# Editing a helical minibinder against the protease Prp

The target is the ribosomal processing cysteine protease Prp from Vallitalea. All structures and binding outcomes described here are computed predictions, not laboratory measurements.

Target sequence: MIAVNVFTSNEIINGFELSGHAGYSEYGKDIVCAALSVLTINAINSIENFTDDLYDCSTDEQIGYMSFKILDKVSDESHLLLKSMILGIESMIEEYGSDYITLDIKEV

Starting binder, 73 residues: QSSRSQRFLERQKEEMIEHLKEAIEDRVADGMSPEDAFRIIRDDLVALAGEDNPVVQETLRALREHAEELARQ

Backbone model:
């Protein structure tokens, strides 16, 4: 199972983290982790290529952890890109259920 | 914005692609043709992440190449 935590400040998304691991070996469900990776990688790449927002990515491979955080003001463009990523994640959870991915929104 | 962030993203992509190659190999080991294994994974990834997503297209190119290699063995 992968836990997605999305962080907001004054209702503006400023980051997210992923923790845990979906089993790729479960037949018929082994695409879920990859689709999550595609959505998150594309969102971060889009922020890098289309905005001037400063951000940080970090990881702890031993515990299956990554985080993304915009370091200063979140542009409207980055906010829309992150909302689009979350919409895609919500659709995956609706399709495959919460056994593989959970999503939580946390005010920080 | 930093080379560390860019290197992180490349590594996450590489790990994802390797896991999907294993998914193709698992289906082939169960008796599916490499082409059919690729098509199933392609269709699921496109449905979940979108056909026009650049990361999807890059991933599908790598997976197609892998499936073609398996078919030649």
């Amino acid at each position: 199972m992968i836990a997605v935590n999305v962080f907001t400040s004054n209702e503006i998304i400023n980051g997210f983290e992923l923790s845990g691991h979906a089993g790729y070996s479960e037949y018929g469900k082994d695409i879920v982790c990859a689709a999550l990776s595609v959505l998150t990688i594309n969102a971060i790449n889009s922020i890098e290529n289309f905005t001037d927002d400063l951000y940080d990515c970090s990881t702890d491979e031993q515990i299956g952890y990554m985080s993304f955080k915009i370091l200063d003001k979140v542009s409207d463009e980055s906010h829309l890109l992150l909302k689009s990523m979350i919409l895609g994640i919500e659709s995956m959870i609706e399709e495959y259920g919460s056994d593989y991915i959970t999503l939580d929104i946390k005010e920080v | 914005q930093s080379s560390r962030s860019q290197r992180f993203l490349e590594r996450q992509k590489e790990e994802m692609i390797e896991h999907l190659k294993e998914a193709i190999e698992d289906r082939v080991a169960d008796g599916m043709s490499p082409e059919d294994a690729f098509r199933i994974i392609r269709d699921d990834l496109v449905a979940l992440a979108g056909e026009d997503n650049p990361v999807v297209q890059e991933t599908l190119r790598a997976l197609r190449e892998h499936a073609e290699e398996l078919a030649r063995q």

The binder lays three helices against Prp. Binder M16, L20, L45, L48, A49 and V55 cover a largely nonpolar helical face formed by target I31, A34, A35, V38 and I41. Near the binder's N-terminus, Q1, S5 and F8 follow the target strand around Y55 to T59. Binder R4, R11 and R27 form salt bridges with target D56, E61 and D30, respectively.

Each step edits the template, meaning the best design so far, and is compared with it.

## 1. A23S, D30E, V55S

A23S, D30E and V55S give a predicted loss, so the template stays. Binder V55 touches target V38, I41 and N42, whereas serine reaches only V38. Binder S23 gains a hydrogen bond to target D30, but the salt bridge from binder R27 disappears, and binder E30 finds no steady partner. Reduced nonpolar cover and the broken bridge may outweigh the new bond.

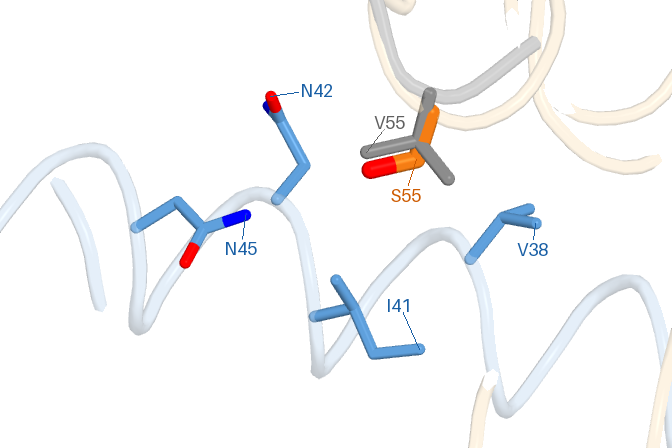
V55S beside target V38, I41, N42 and N45, with the old side chain gray, the new one orange and target residues blue. Here and below, any dashes link polar atoms that lie close in one sampled model; the text follows the consensus of the predictions, so the two can differ.

## 2. K13I, M16F

With K13I and M16F, computed binding goes down sharply, and both edits are dropped. In the template, binder M16 lies against target A34, S37 and V38, while K13 grazes target I41. The edited binder cannot be placed reliably, so its contacts are unknown. A rigid phenyl ring may fit poorly where methionine can bend, though K13I could also contribute.

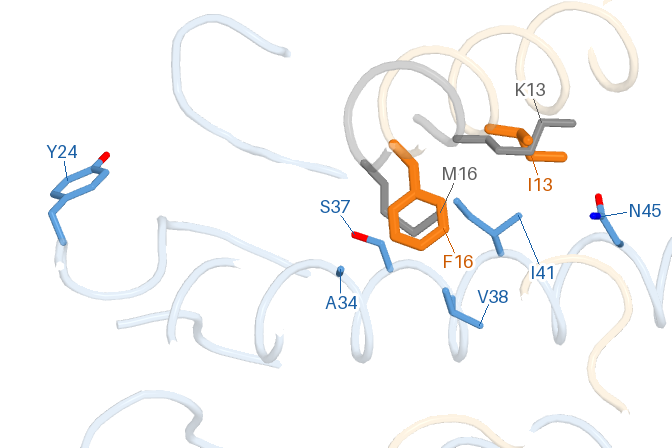
M16F and K13I near target A34, S37, V38 and I41.

## 3. H19L, V55F

The predicted effect of H19L and V55F is strongly negative, and neither is kept. Binder L19 adds contact with target D30. Binder F55 holds target I41 and N42 but trades V38 for N45, and binder N53 loses target N42. The ring may be too large for the space valine fills.

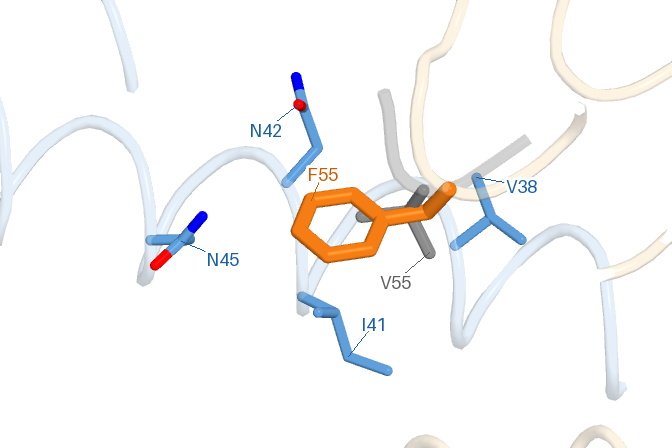
V55F beside target V38, I41, N42 and N45.

## 4. Q1S, R11G

Q1S and R11G leave computed binding about the same, and the template stands. Binder position 1 gives up hydrogen bonds to target E48 and the D53 backbone, along with contact to L54 and Y55. Glycine removes the salt bridge to target E61, while binder F8 picks up target S58. The lost polar contacts seem to be worth little, perhaps because water competes for them.

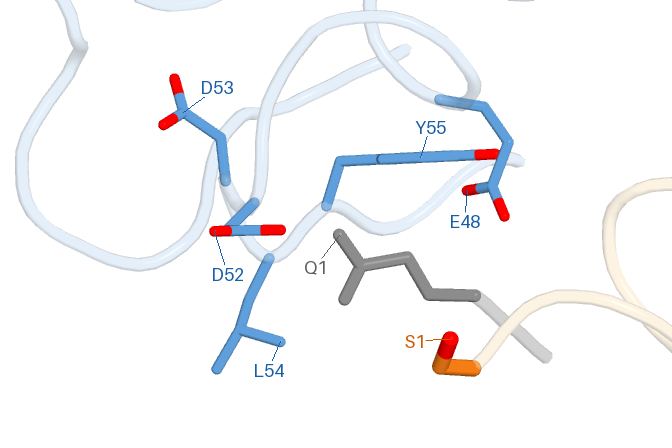
Q1S near target E48, D53, L54 and Y55.

## 5. F8R, L45I

F8R and L45I are predicted to be roughly neutral and are not adopted. Binder F8 rests on target C57, T59 and M66; arginine instead forms a salt bridge with D56 and a hydrogen bond to the C57 backbone. Binder position 45 shifts from target A35 to I31. New polar contacts may offset the lost aromatic packing.

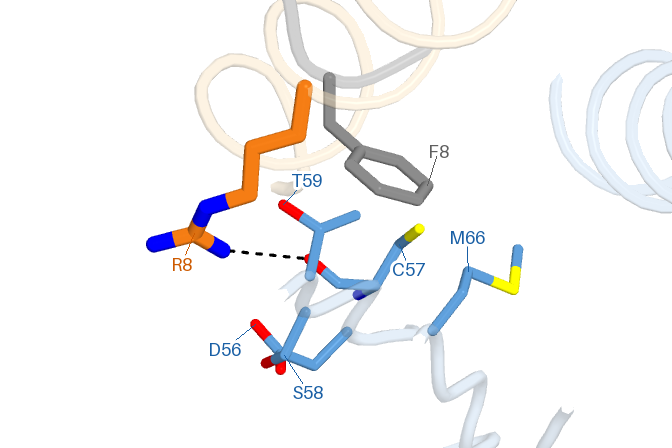
F8R beside target D56, C57, T59 and M66.

## 6. H19L, V55S

Pairing H19L with V55S brings a large predicted loss, leaving the template unchanged. No trustworthy bound arrangement emerges. Binder H19 has no steady contact to lose, so removing valine from target V38, I41 and N42 is a plausible cause. However, V55S accompanies a smaller predicted loss in step 1, suggesting that its companion edits matter too.

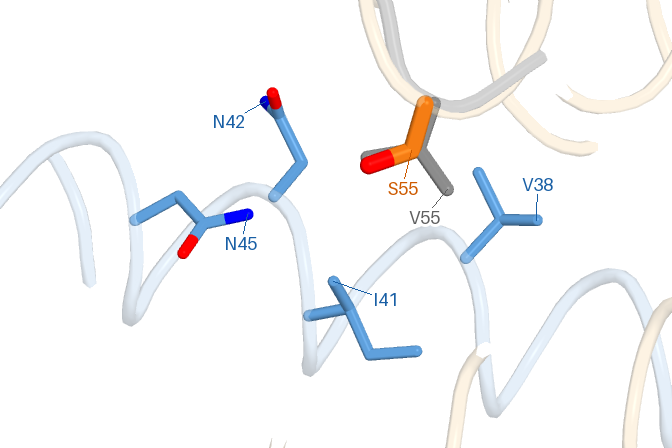
V55S with target V38, I41, N42 and N45.

## 7. H19L, L48F

The combination of H19L and L48F is predicted to diminish binding and is set aside. Binder F48 retains leucine's contacts with target I31, A35 and Y96 and extends to M92 and E95. Binder L19 again meets target D30. Both edits put nonpolar groups against carboxylates, which may cost more in lost hydration than the added contact returns.

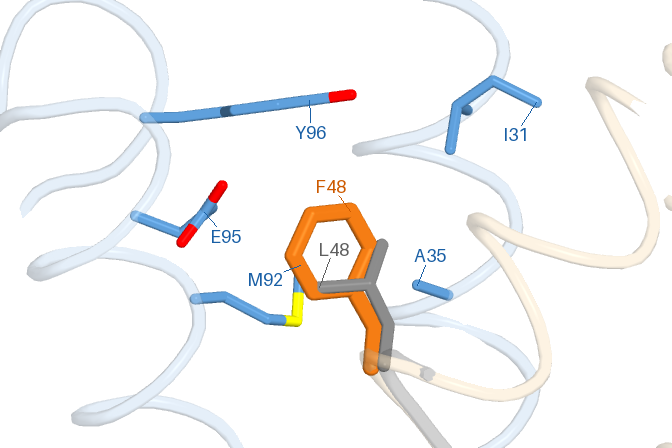
L48F among target I31, A35, M92, E95 and Y96.

## 8. L9H, L48Y

Computed binding goes down steeply with L9H and L48Y, so the template holds. Binder H9 keeps target I44 and adds hydrogen bonds to N45 and E48. Binder Y48 adds target V32 and M92 and a hydrogen bond to Y96. These richer contacts do not explain the result; crowding or burial of polar groups is a possibility.

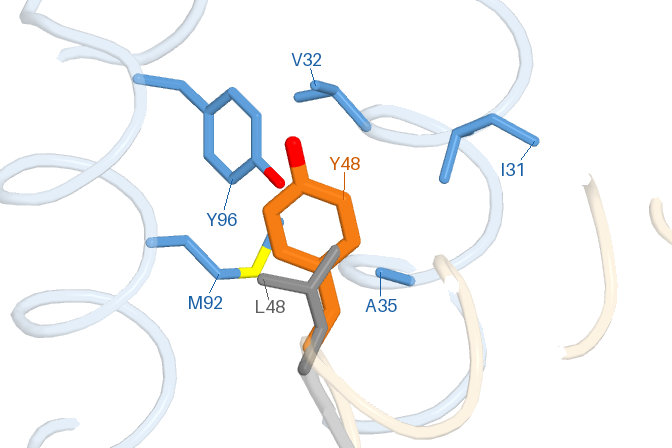
L48Y among target I31, V32, A35, M92 and Y96.

## 9. L9F, H19E, V55I

L9F, H19E and V55I produce a large predicted loss and are discarded. Binder I55 keeps valine's partners, E19 makes no steady contact, and F9 spreads from target I44 onto N45 and E48. Binder N53 loses target N42, and binder R11 no longer lies against target E61. Extra bulk at 9 or 55 may nudge these other residues out of place.

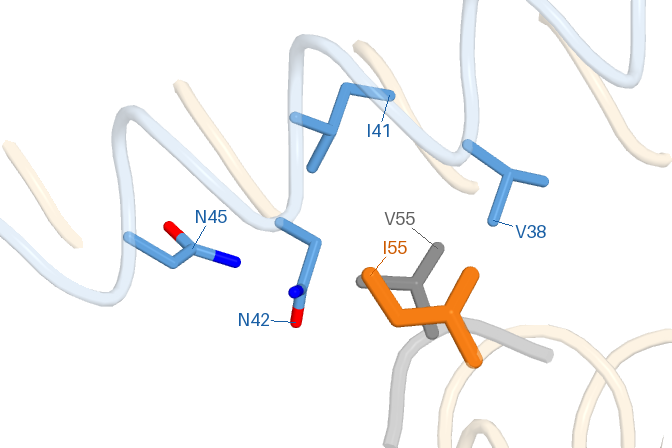
V55I beside target V38, I41, N42 and N45.

## 10. M16H, H66F

M16H and H66F give a predicted gain, and both enter the template. Binder H16 preserves methionine's contacts with target A34, S37 and V38 and adds a hydrogen bond to S37. Binder position 66 has no steady target contact before or after. The new bond may help, or F66 may stabilize the binder's own fold; this step cannot separate them.

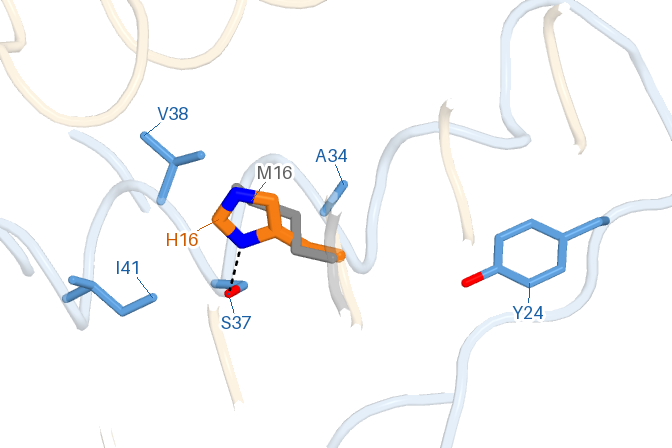
M16H near target A34, S37 and V38.

## 11. F8I, H16M

With F8I and H16M, computed binding goes up, and the template now carries I8, the restored M16 and F66. Binder I8 keeps target C57 and T59 and exchanges M66 for S58. Binder Q6 gains a hydrogen bond to target Y55, and binder L48 reaches target V32. The bond to target S37 is gone, so it appears dispensable. Compact isoleucine may suit the strand, though its effect is not isolated.

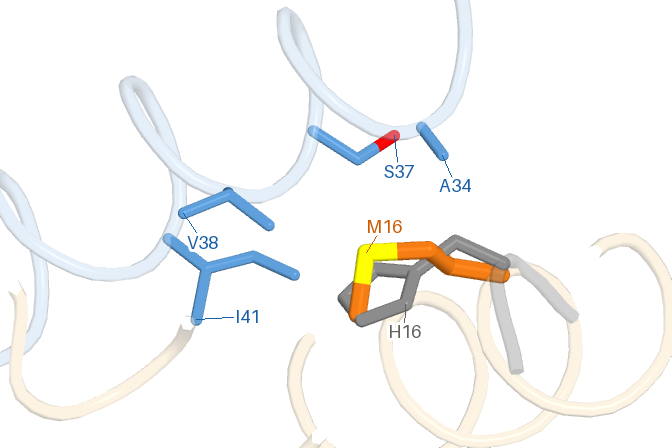
H16M near target A34, S37, V38 and I41.

## 12. Q1K, D30I, L45Y

The set Q1K, D30I and L45Y is predicted to diminish binding greatly and is not retained. Binder K1 leaves target L54 and Y55 for E48 and the T51 backbone. Binder I30 cannot make aspartate's hydrogen bond to target Y27. Binder Y45 moves from target A35 to A34 and V38, while binder L48 loses target V32 and M92. Tyrosine may wedge these closely fitted helices apart.

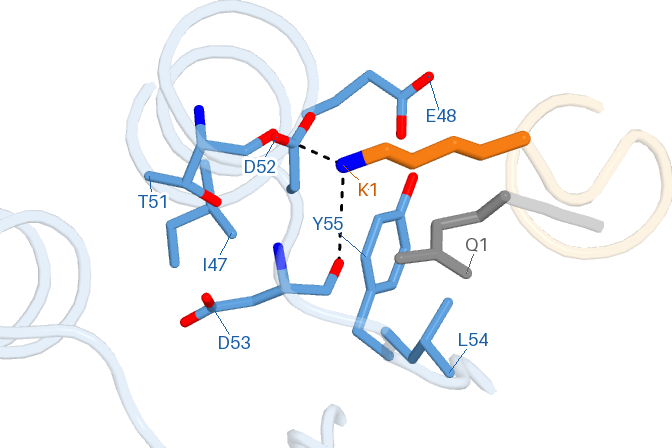
Q1K near target E48, T51, D53, L54 and Y55.

## 13. Q1Y, S2R, V56Y

For Q1Y, S2R and V56Y, the predicted effect is strongly negative, and the template stays. Binder Y1 loses its hold on the target, although R2 forms a salt bridge with target E48 and bonds to the D53 backbone. Binder Y56 only brushes target V38, which valine contacts more fully, and binder A49 loses target L39. Disturbed central packing may outweigh the new terminal contacts.

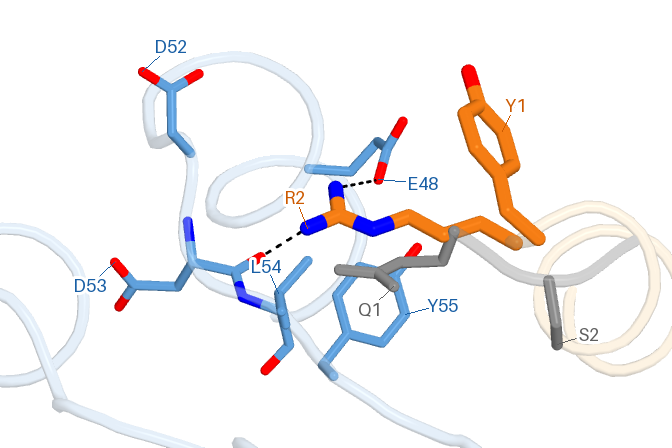
Q1Y and S2R near target E48, D53 and Y55, with the old binder overlaid on the new pose.

## 14. L9S, M16L, V55E

L9S, M16L and V55E bring a large predicted loss, and none carries forward. Binder S9 gives up target I44 and C57, and binder L16 retains only target A34. Binder S9 and E55 both hydrogen-bond to target N45, but glutamate places a charge against nonpolar target V38 and I41. The new bonds probably cannot repay that burial and the thinner packing.

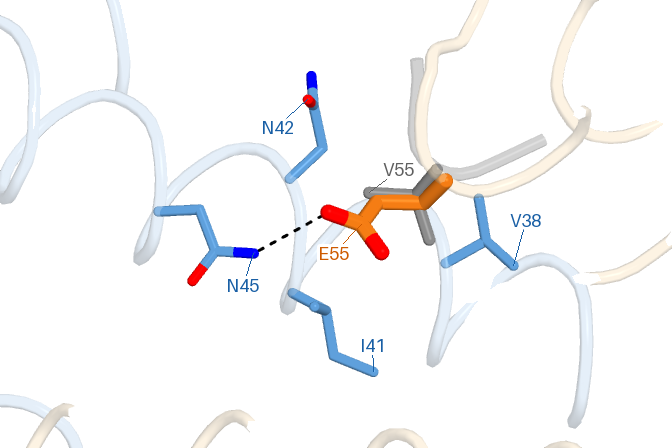
V55E beside target V38, I41, N42 and N45.

## 15. Q1S, Q12E, E65P

Combining Q1S, Q12E and E65P is predicted to boost binding, and all three join the template. Binder S1 sheds glutamine's hydrogen bonds to the target backbone and just skims Y55. Binder E12 preserves a hydrogen bond to target T59, while P65, like the glutamate it replaces, has no steady target contact. Binder L45 gains target A34, which could reflect closer seating, but the contacts offer no clear explanation.

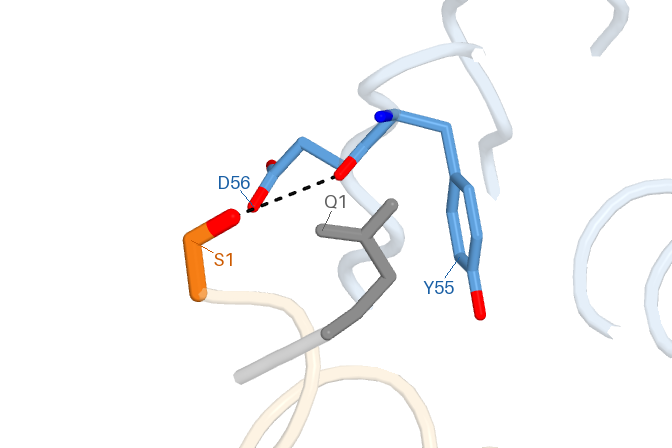
Q1S near target Y55 and D56, with the old binder overlaid on the new pose.

## 16. D44I, L48M, N53W

After D44I, L48M and N53W, computed binding goes down markedly, so the edits are dropped. Binder I44 still touches target I31, but binder M48 loses it. Binder W53 extends from target N42 onto V38 and L39. Binder L45 also loses target A34, and binder D26 comes near the like-charged target D30. Tryptophan's bulk may shift the binder along the helix.

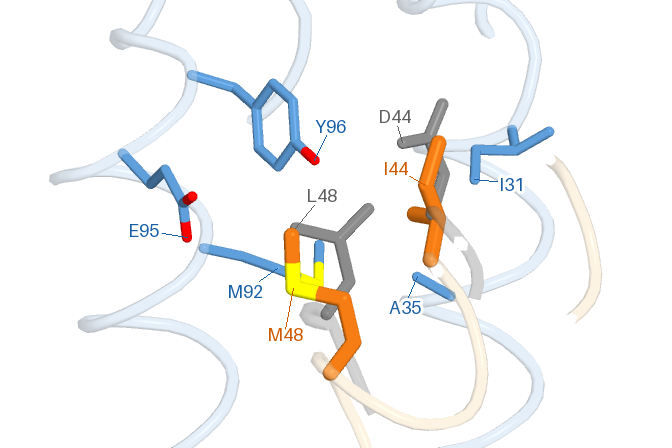
L48M and D44I among target I31, A35, M92 and Y96.

## The resulting design

The best design is the template from step 15. It carries Q1S, F8I, Q12E, E65P and H66F, with a large predicted gain over the start and a confidently modelled interface.

Final sequence: SSSRSQRILEREKEEMIEHLKEAIEDRVADGMSPEDAFRIIRDDLVALAGEDNPVVQETLRALRPFAEELARQ

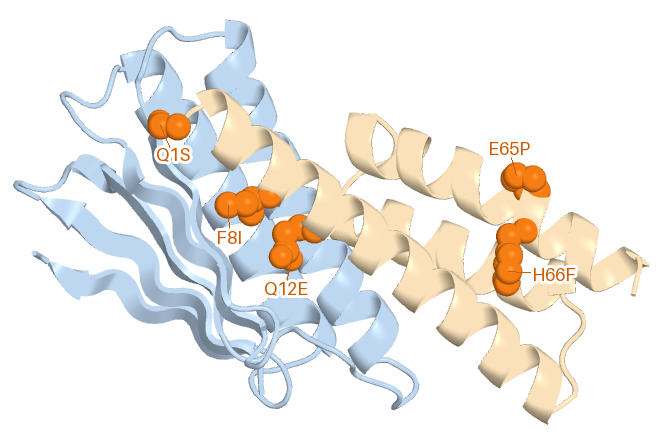
The final complex, with the target pale blue, the binder pale orange and side chains that differ from the start as orange spheres.

## What this target wants

The predictions favor moderately sized nonpolar side chains against the target helix from I31 to I44. Binder M16 covers target A34, S37 and V38; binder L45 covers A34 and A35; binder L48 spans I31, A35, M92 and Y96; binder V55 sits on V38, I41 and N42; and binder L9 links I44 with C57. Histidine also appears acceptable at 16. Because edits come in groups, these individual preferences are inferences.

The edges look more permissive. Binder position 8 accommodates isoleucine, phenylalanine or arginine along the target strand, and the contacts of binder Q1 and R11 appear expendable. The favored design keeps polar links from binder Q6, E12, R27 and D30 to target Y55, T59, D30 and Y27, respectively.

The predictions disfavor variants with large aromatic residues at binder 9, 16, 45, 48, 53, 55 or 56. Every variant replacing binder V55, whether with something smaller, larger or charged, shows a predicted loss. Preserving the close aliphatic fit is generally favored over adding hydrogen bonds or contact area at its expense.